Engineer: What surface does the binder cover on this target, a GH26 domain-containing protein from Bifidobacterium?

Analyst: One face of a helix, the loop after it, and a neighboring patch of strands and loops bearing tyrosines.

Engineer: The target sequence is: MSWPMPCSIFRVYSTYTAQLSSKRKGMEAEGKTWNYRDILAQFITMHNKNSNVLLIWSGDWPAYSSNSDKYYVILAGEGFDSTDEAWNWCKANNYGPNDCMPIDLQ

The starting nanobody is: QVQLVESGGGLVQPGGSLRLSCAASGFTLSSYDMIWVRQAPGKGPEWIAYISTKGDIYRDDSTKGRFTISRDNAKNTLYLQMTSLKPEDTALYYCARLDPLPNNLKYRGPGTQVTVSS

Folding the sequences together gives this model.
Amino acid sequence: MSWPMPCSIFRVYSTYTAQLSSKRKGMEAEGKTWNYRDILAQFITMHNKNSNVLLIWSGDWPAYSSNSDKYYVILAGEGFDSTDEAWNWCKANNYGPNDCMPIDLQ
Amino acid sequence: QVQLVESGGGLVQPGGSLRLSCAASGFTLSSYDMIWVRQAPGKGPEWIAYISTKGDIYRDDSTKGRFTISRDNAKNTLYLQMTSLKPEDTALYYCARLDPLPNNLKYRGPGTQVTVSS
């Protein structure tokens, strides 16, 4: 198991979740250069709003295996059986397409 | 170089129809999930329709039954067929290739304006 935090067995076995953020140290995004403190602060803010969100390392998951750069990724932590459900979740939680998309980690 | 170019927008009366095109170059369109997004003045971007590499389609409920996404892999082109257009559909429409890293909409076109007005 390469998850940075424990998650429910249901969430681990779902086909999809929603991806909310991807950042790495030194990247330019949202008008600034990101460091580890910025990434952690974003996660804490999101986690305070929704305790199901997870912080993962992209290097641990097949979904990101083709990208040579590795990122800290924030996931909704909700499990979905289809991309439709994931998109509906994004909309219901007021996330636009820049900030939320379906992802199959496998 | 990855490029997406939209066309087919314009001024149309309420109840009218338009077909938007999104010509892709520098990559194979069918190898990526693709999305149509719109942005009205003073509002954030709003996804409209999605097609996966496998051909699975999702459409936003507000446009379901009126807007249809499709692609022509031989022409490397994505389409949005719009019918029963309403004034609230007025927006800049653009297509994008979904990439989970580094960000969802890095590869997008400049958009085509759709204006629905009597």
């Amino acid at each position: 198991m390469s998850w940075p935090m424990p998650c429910s067995i249901f969430r681990v076995y779902s086909t999809y979740t929603a991806q909310l953020s991807s950042k790495r140290k030194g990247m330019e995004a949202e008008g600034k250069t990101w460091n580890y403190r910025d990434i952690l602060a974003q996660f804490i803010t999101m986690h305070n709003k929704n305790s199901n969100v997870l912080l993962i390392w992209s290097g641990d998951w097949p979904a990101y295996s083709s990208n040579s750069d590795k990122y800290y990724v924030i996931l909704a932590g909700e499990g979905f059986d289809s991309t439709d459900e994931a998109w509906n979740w994004c909309k219901a939680n007021n996330y636009g397409p820049n900030d939320c998309m379906p992802i199959d980690l496998q | 170089q990855v490029q997406l170019v939209e066309s087919g927008g314009g001024l149309v009366q309420p109840g009218g129809s338009l077909r938007l095109s999104c010509a892709a170059s520098g990559f194979t369109l069918s190898s990526y999930d693709m999305i149509w997004v719109r942005q009205a003045p003073g509002k954030g971007p709003e996804w409209i329709a999605y097609i996966s590499t496998k051909g699975d389609i999702y459409r936003d409920d507000s446009t379901k039954g009126r807007f249809t996404i499709s692609r022509d892999n031989a022409k490397n082109t994505l389409y949005l067929q719009m019918t029963s257009l309403k004034p609230e559909d007025t927006a800049l429409y653009y297509c994008a290739r979904l990439d989970p890293l580094p960000n969802n909409l890095k590869y997008r076109g400049p958009g085509t304006q759709v204006t629905v007005s009597s």

How should I read the results?

Analyst: The structures and binding effects may be plausible, but all are computed rather than measured. Numbering is sequential along each chain, with no antibody scheme.

Engineer: What does N104->P in the binder's CDR3 do?

Analyst: It ranks level with the start, which stays. Proline gives up asparagine's hydrogen bonds to the backbone of target P97 and N98 but still rests against N98 and M101, so those bonds seem dispensable.

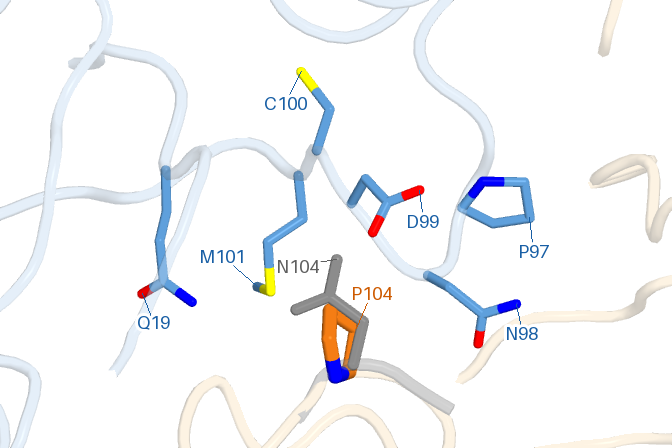
N104->P near target P97, N98 and M101, with the old side chain gray, the new one orange and target residues blue. Dashes in these pictures mark polar contacts in a single prediction; the discussion ignores those that don't recur across predictions.

Engineer: And N103->F/N104->P together?

Analyst: The pair is predicted to boost binding and becomes the best design so far. Proline behaves as before, and binder L105 gains a backbone hydrogen bond to target N98. Since proline alone is neutral, phenylalanine probably helps, though its contacts hardly explain how: asparagine grazes target S22, and the ring only grazes S22, M27 and N98.

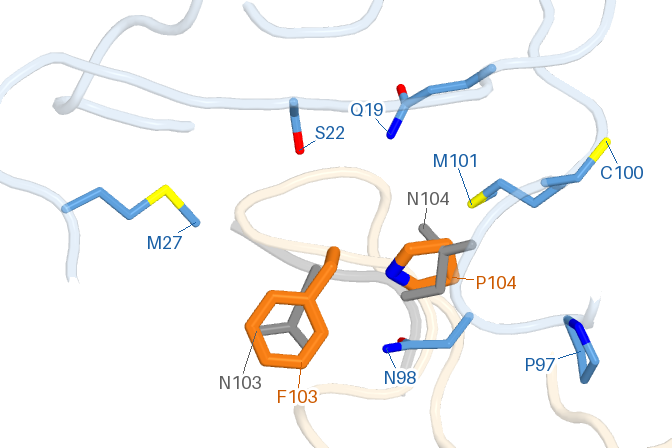
N103->F/N104->P with target S22, M27, N98 and M101.

Engineer: Building on that, what about L101->I in CDR3?

Analyst: No change in binding is predicted, so leucine stays. Both isomers nestle against target Y64, N67 and Y71, a largely aromatic patch that apparently accepts either branching pattern.

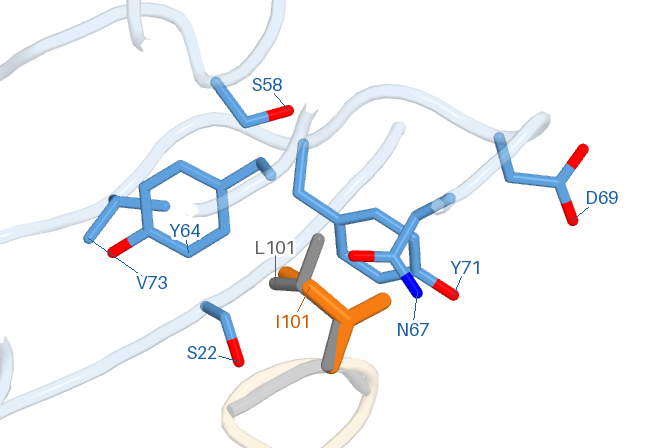
L101->I among target Y64, N67 and Y71.

Engineer: How does Y58->E in CDR2 fare?

Analyst: It ranks about the same and is not kept. Tyrosine lies against target D84 and W87 and hydrogen-bonds to N88. Glutamate retains only D84, bringing like charges together. The contacts don't explain why that goes unpenalized.

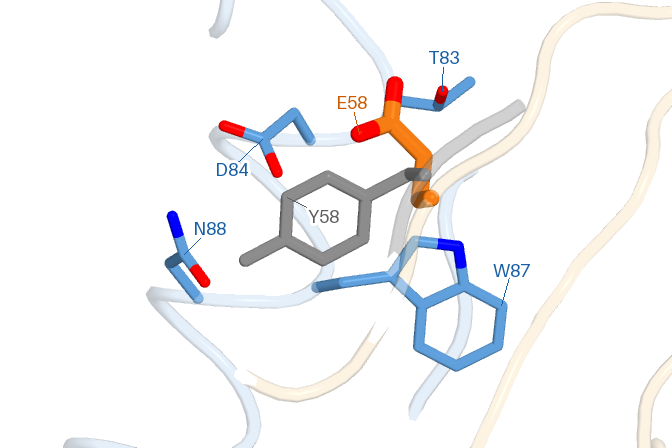
Y58->E beside target D84, W87 and N88.

Engineer: What about T53->S/P102->S, in CDR2 and CDR3?

Analyst: A large predicted loss. Neither residue at 53 has a steady target contact. Binder P102 leans on target Y71 and makes a backbone hydrogen bond to S22, while serine merely brushes S22. Binder L98 picks up target M101, evidently without compensating. Position 102 is the likelier cause, but this design doesn't separate the swaps.

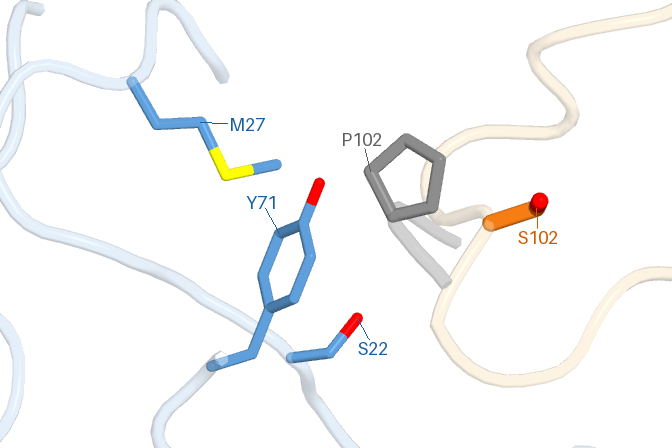
P102->S with target S22, M27 and Y71.

Engineer: And F103->E in CDR3?

Analyst: Binding is expected to hold steady, and phenylalanine remains. Glutamate trades the ring's glancing contacts for packing and a hydrogen bond with target N98, so this position apparently need not be aromatic.

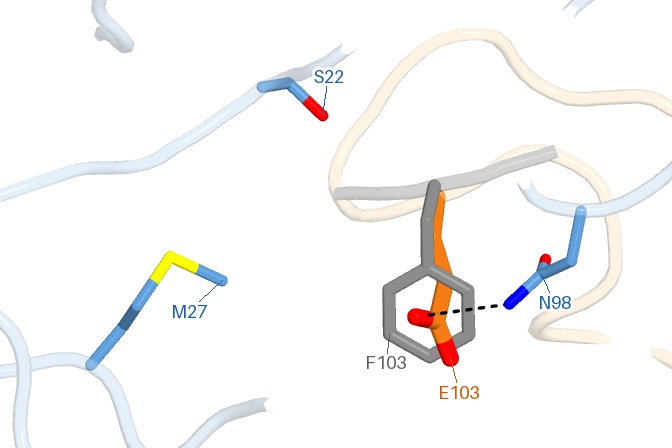
F103->E near target S22, M27 and N98.

Engineer: What happens with P102->Q?

Analyst: It is expected to be a much weaker binder. Glutamine loses target Y71 and only skims S22. The backbone hydrogen bond to S22 passes to binder L101, and binder P104 leaves target M101. Proline's ring restricts the backbone, so these shifts suggest it holds the loop in shape.

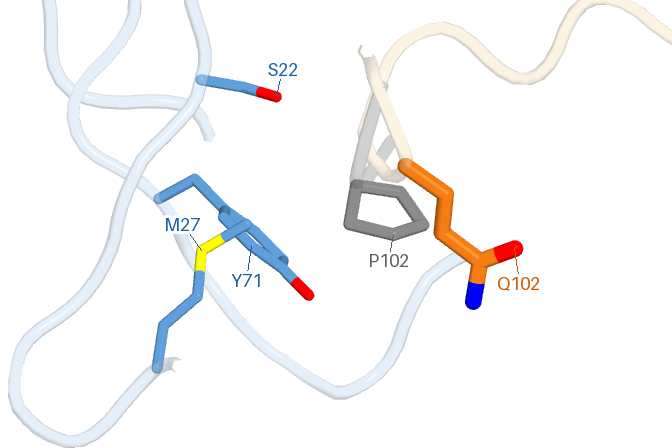
P102->Q beside target S22, M27 and Y71.

Engineer: How about Y50->I in CDR2?

Analyst: It outperforms the best design so far in silico and is carried forward. Tyrosine touches target T83 and W87, isoleucine only W87. Binder W47 gains contact with target K91, while binder I35 loses W87. A smaller hydrophobic side chain may let this face settle better against the helix.

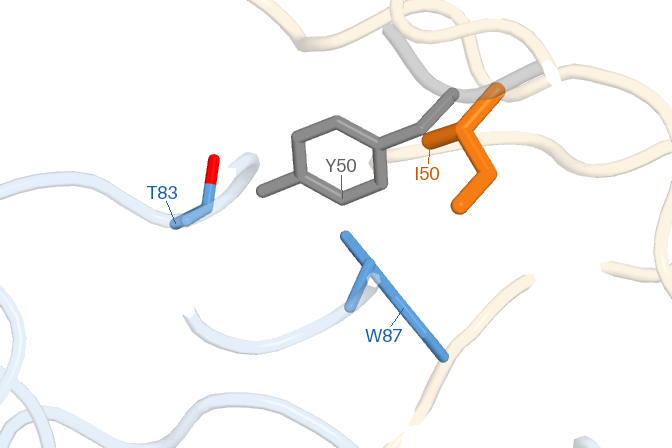
Y50->I with target T83 and W87.

Engineer: What does Y58->K/P102->W do?

Analyst: It ranks far lower. Beforehand, binder Y58 hydrogen-bonds to target T83 and touches D84, while P102 engages target S22 and Y71. The variant cannot be placed reliably on the target, so there are no new contacts to interpret, and this design alone can't apportion blame.

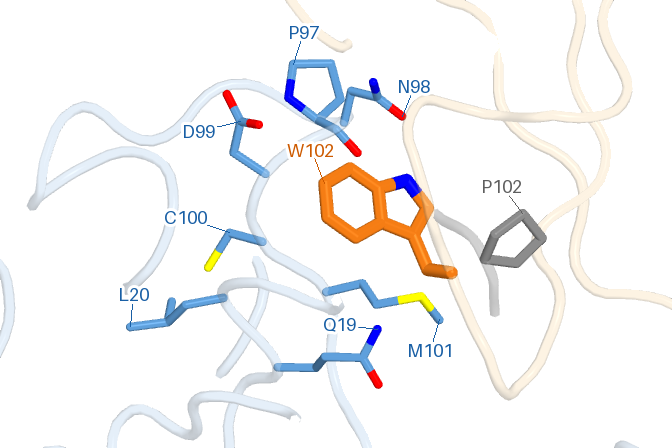
P102->W, with the variant laid onto the earlier design's pose, near target Q19, P97, N98 and M101.

Engineer: And Y58->K/P104->T?

Analyst: That pair is predicted to diminish binding sharply. Lysine loses the bond to target T83 but meets D84 and W87 and hydrogen-bonds to N88. Threonine keeps proline's contacts with target N98 and M101 and adds hydrogen bonds to the backbone of P97 and N98. These contacts don't account for the loss, and neither swap is isolated.

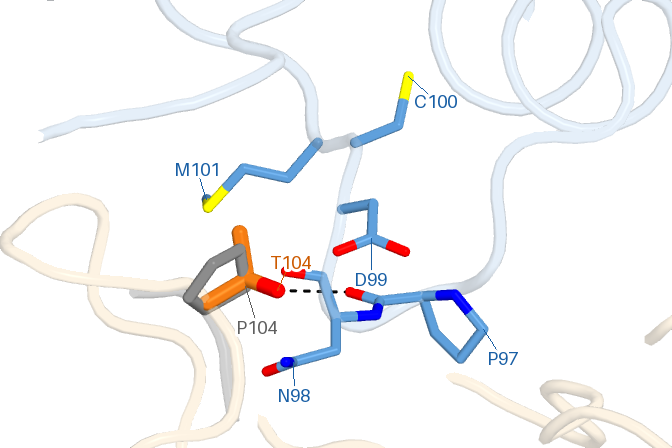
P104->T beside target P97, N98 and M101.

Engineer: What about F103->I?

Analyst: A predicted loss. In the best design so far, phenylalanine now rests on target N98, whereas isoleucine scarcely reaches S22 or N98. Given that glutamate is tolerated, engaging N98 may matter more than being hydrophobic.

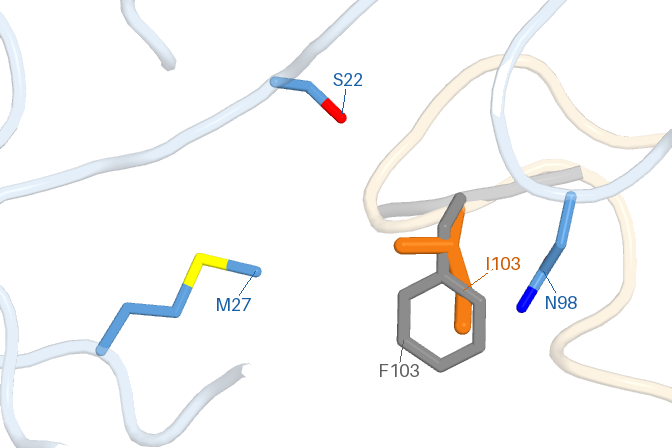
F103->I with target S22, M27 and N98.

Engineer: How does P104->H fare?

Analyst: It underperforms badly in silico. Histidine keeps target N98 and M101, adds C100, and hydrogen-bonds to Q19, P97 and N98. Meanwhile binder F103 moves from target N98 to A29. Perhaps the bulkier ring displaces the loop in a way that asparagine and proline don't, outweighing the added bonds.

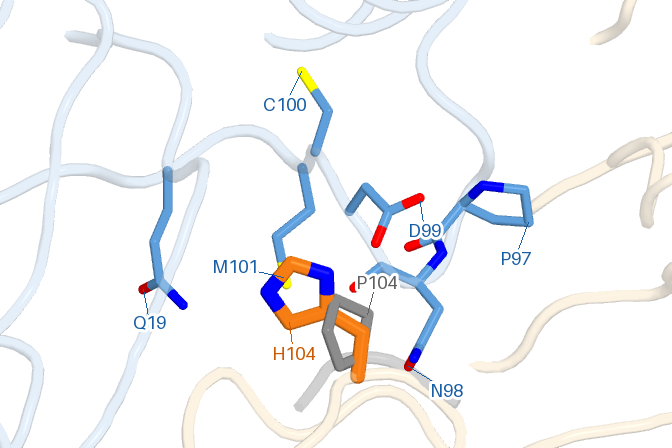
P104->H among target Q19, P97, N98, C100 and M101.

Engineer: And P100->N in CDR3?

Analyst: It is a tie in silico, so proline stays. Both residues contact target Y64 and make a backbone hydrogen bond to Q19. Asparagine exchanges packing against target I103 for hydrogen bonds to N67 and the A63 backbone, seemingly an even trade.

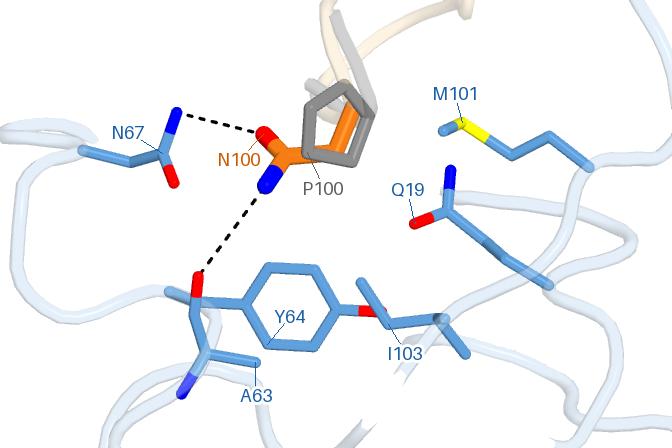
P100->N with target Q19, A63, Y64, N67 and I103.

Engineer: What does P102->W do by itself?

Analyst: It is expected to be a far weaker binder. Proline's hold on target S22 and Y71 gives way to a complex too uncertain to read. Tryptophan may be too large or fail to shape the loop. Either way, it suffices for a large predicted loss without Y58->K.

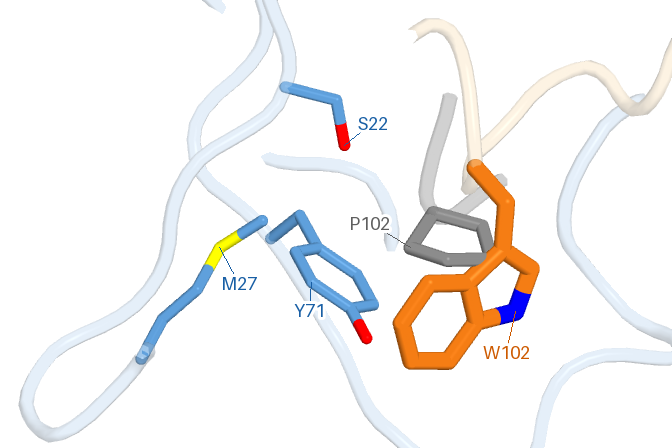
P102->W near target S22, M27 and Y71.

Engineer: How about Y58->L?

Analyst: A predicted gain, making this the best design so far. Leucine gives up tyrosine's hydrogen bond to target T83, keeps D84 and reaches W87. Binder I35 regains target W87, and binder W47 adds a backbone hydrogen bond to target K91. Compact hydrophobic side chains at 50 and 58 plausibly fit together around the target's tryptophan.

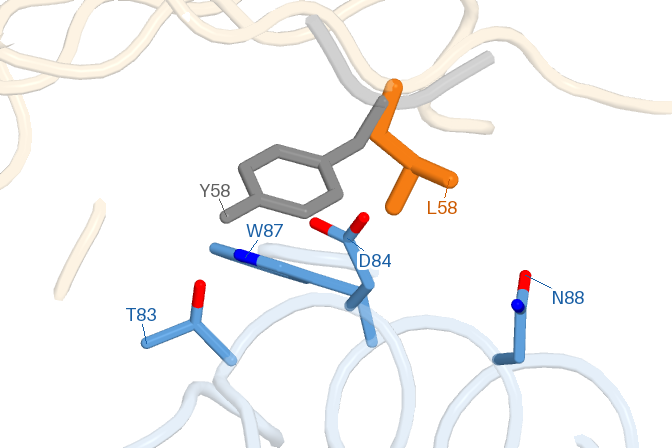
Y58->L beside target T83, D84 and W87.

Engineer: And L58->Y/P102->V?

Analyst: It ranks much lower. Tyrosine keeps target D84 and W87 and hydrogen-bonds to N88, but the contacts just gained by binder I35 and W47 disappear. Valine preserves proline's contacts with target S22 and Y71. Undoing the leucine probably explains part of the drop, and losing proline's rigidity may explain the rest.

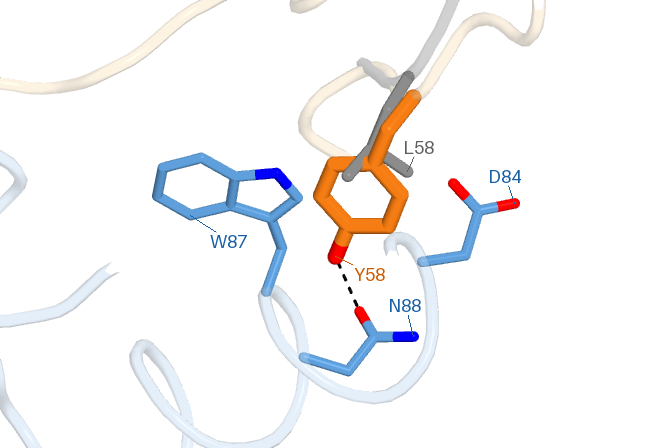
L58->Y with target D84, W87 and N88.

Engineer: Which design comes out best overall?

Analyst: The one carrying Y50->I/Y58->L/N103->F/N104->P. It ranks far higher than the start, and its interface is predicted with confidence.

Its sequence is: QVQLVESGGGLVQPGGSLRLSCAASGFTLSSYDMIWVRQAPGKGPEWIAIISTKGDILRDDSTKGRFTISRDNAKNTLYLQMTSLKPEDTALYYCARLDPLPFPLKYRGPGTQVTVSS

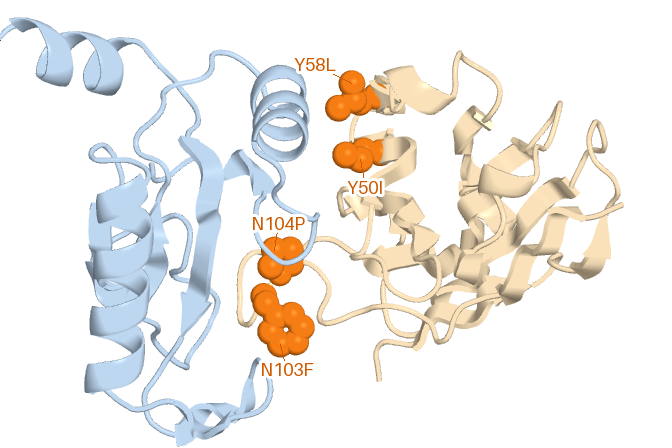
The whole final complex, with the target pale blue, the binder pale orange and the side chains that differ from the start as orange spheres.

Engineer: So what does this target want from a binder?

Analyst: The predictions favor a hydrophobic cradle for target W87, built from binder I35, W47, I50, L58 and L98, with isoleucine at 50 and leucine at 58 preferred over tyrosine. Binder V37, P45, W47 and L105 cover target P97, and binder D60 forms a salt bridge with target K91, though no swap tests those roles.

In CDR3, they favor proline or asparagine at 100, and leucine or isoleucine at 101 against target Y64 and Y71. Position 103 does best with a side chain able to reach target N98, such as phenylalanine or glutamate, and a compact proline suits 104. Above all, they favor proline at 102, against target S22 and Y71, since every design replacing it ranks far lower.

They disfavor isoleucine at 103, histidine at 104, and lysine at 58 combined with threonine at 104. Extra hydrogen bonds alone are a poor guide here: predicted binding seems to depend more on snug packing and a CDR3 that keeps its shape.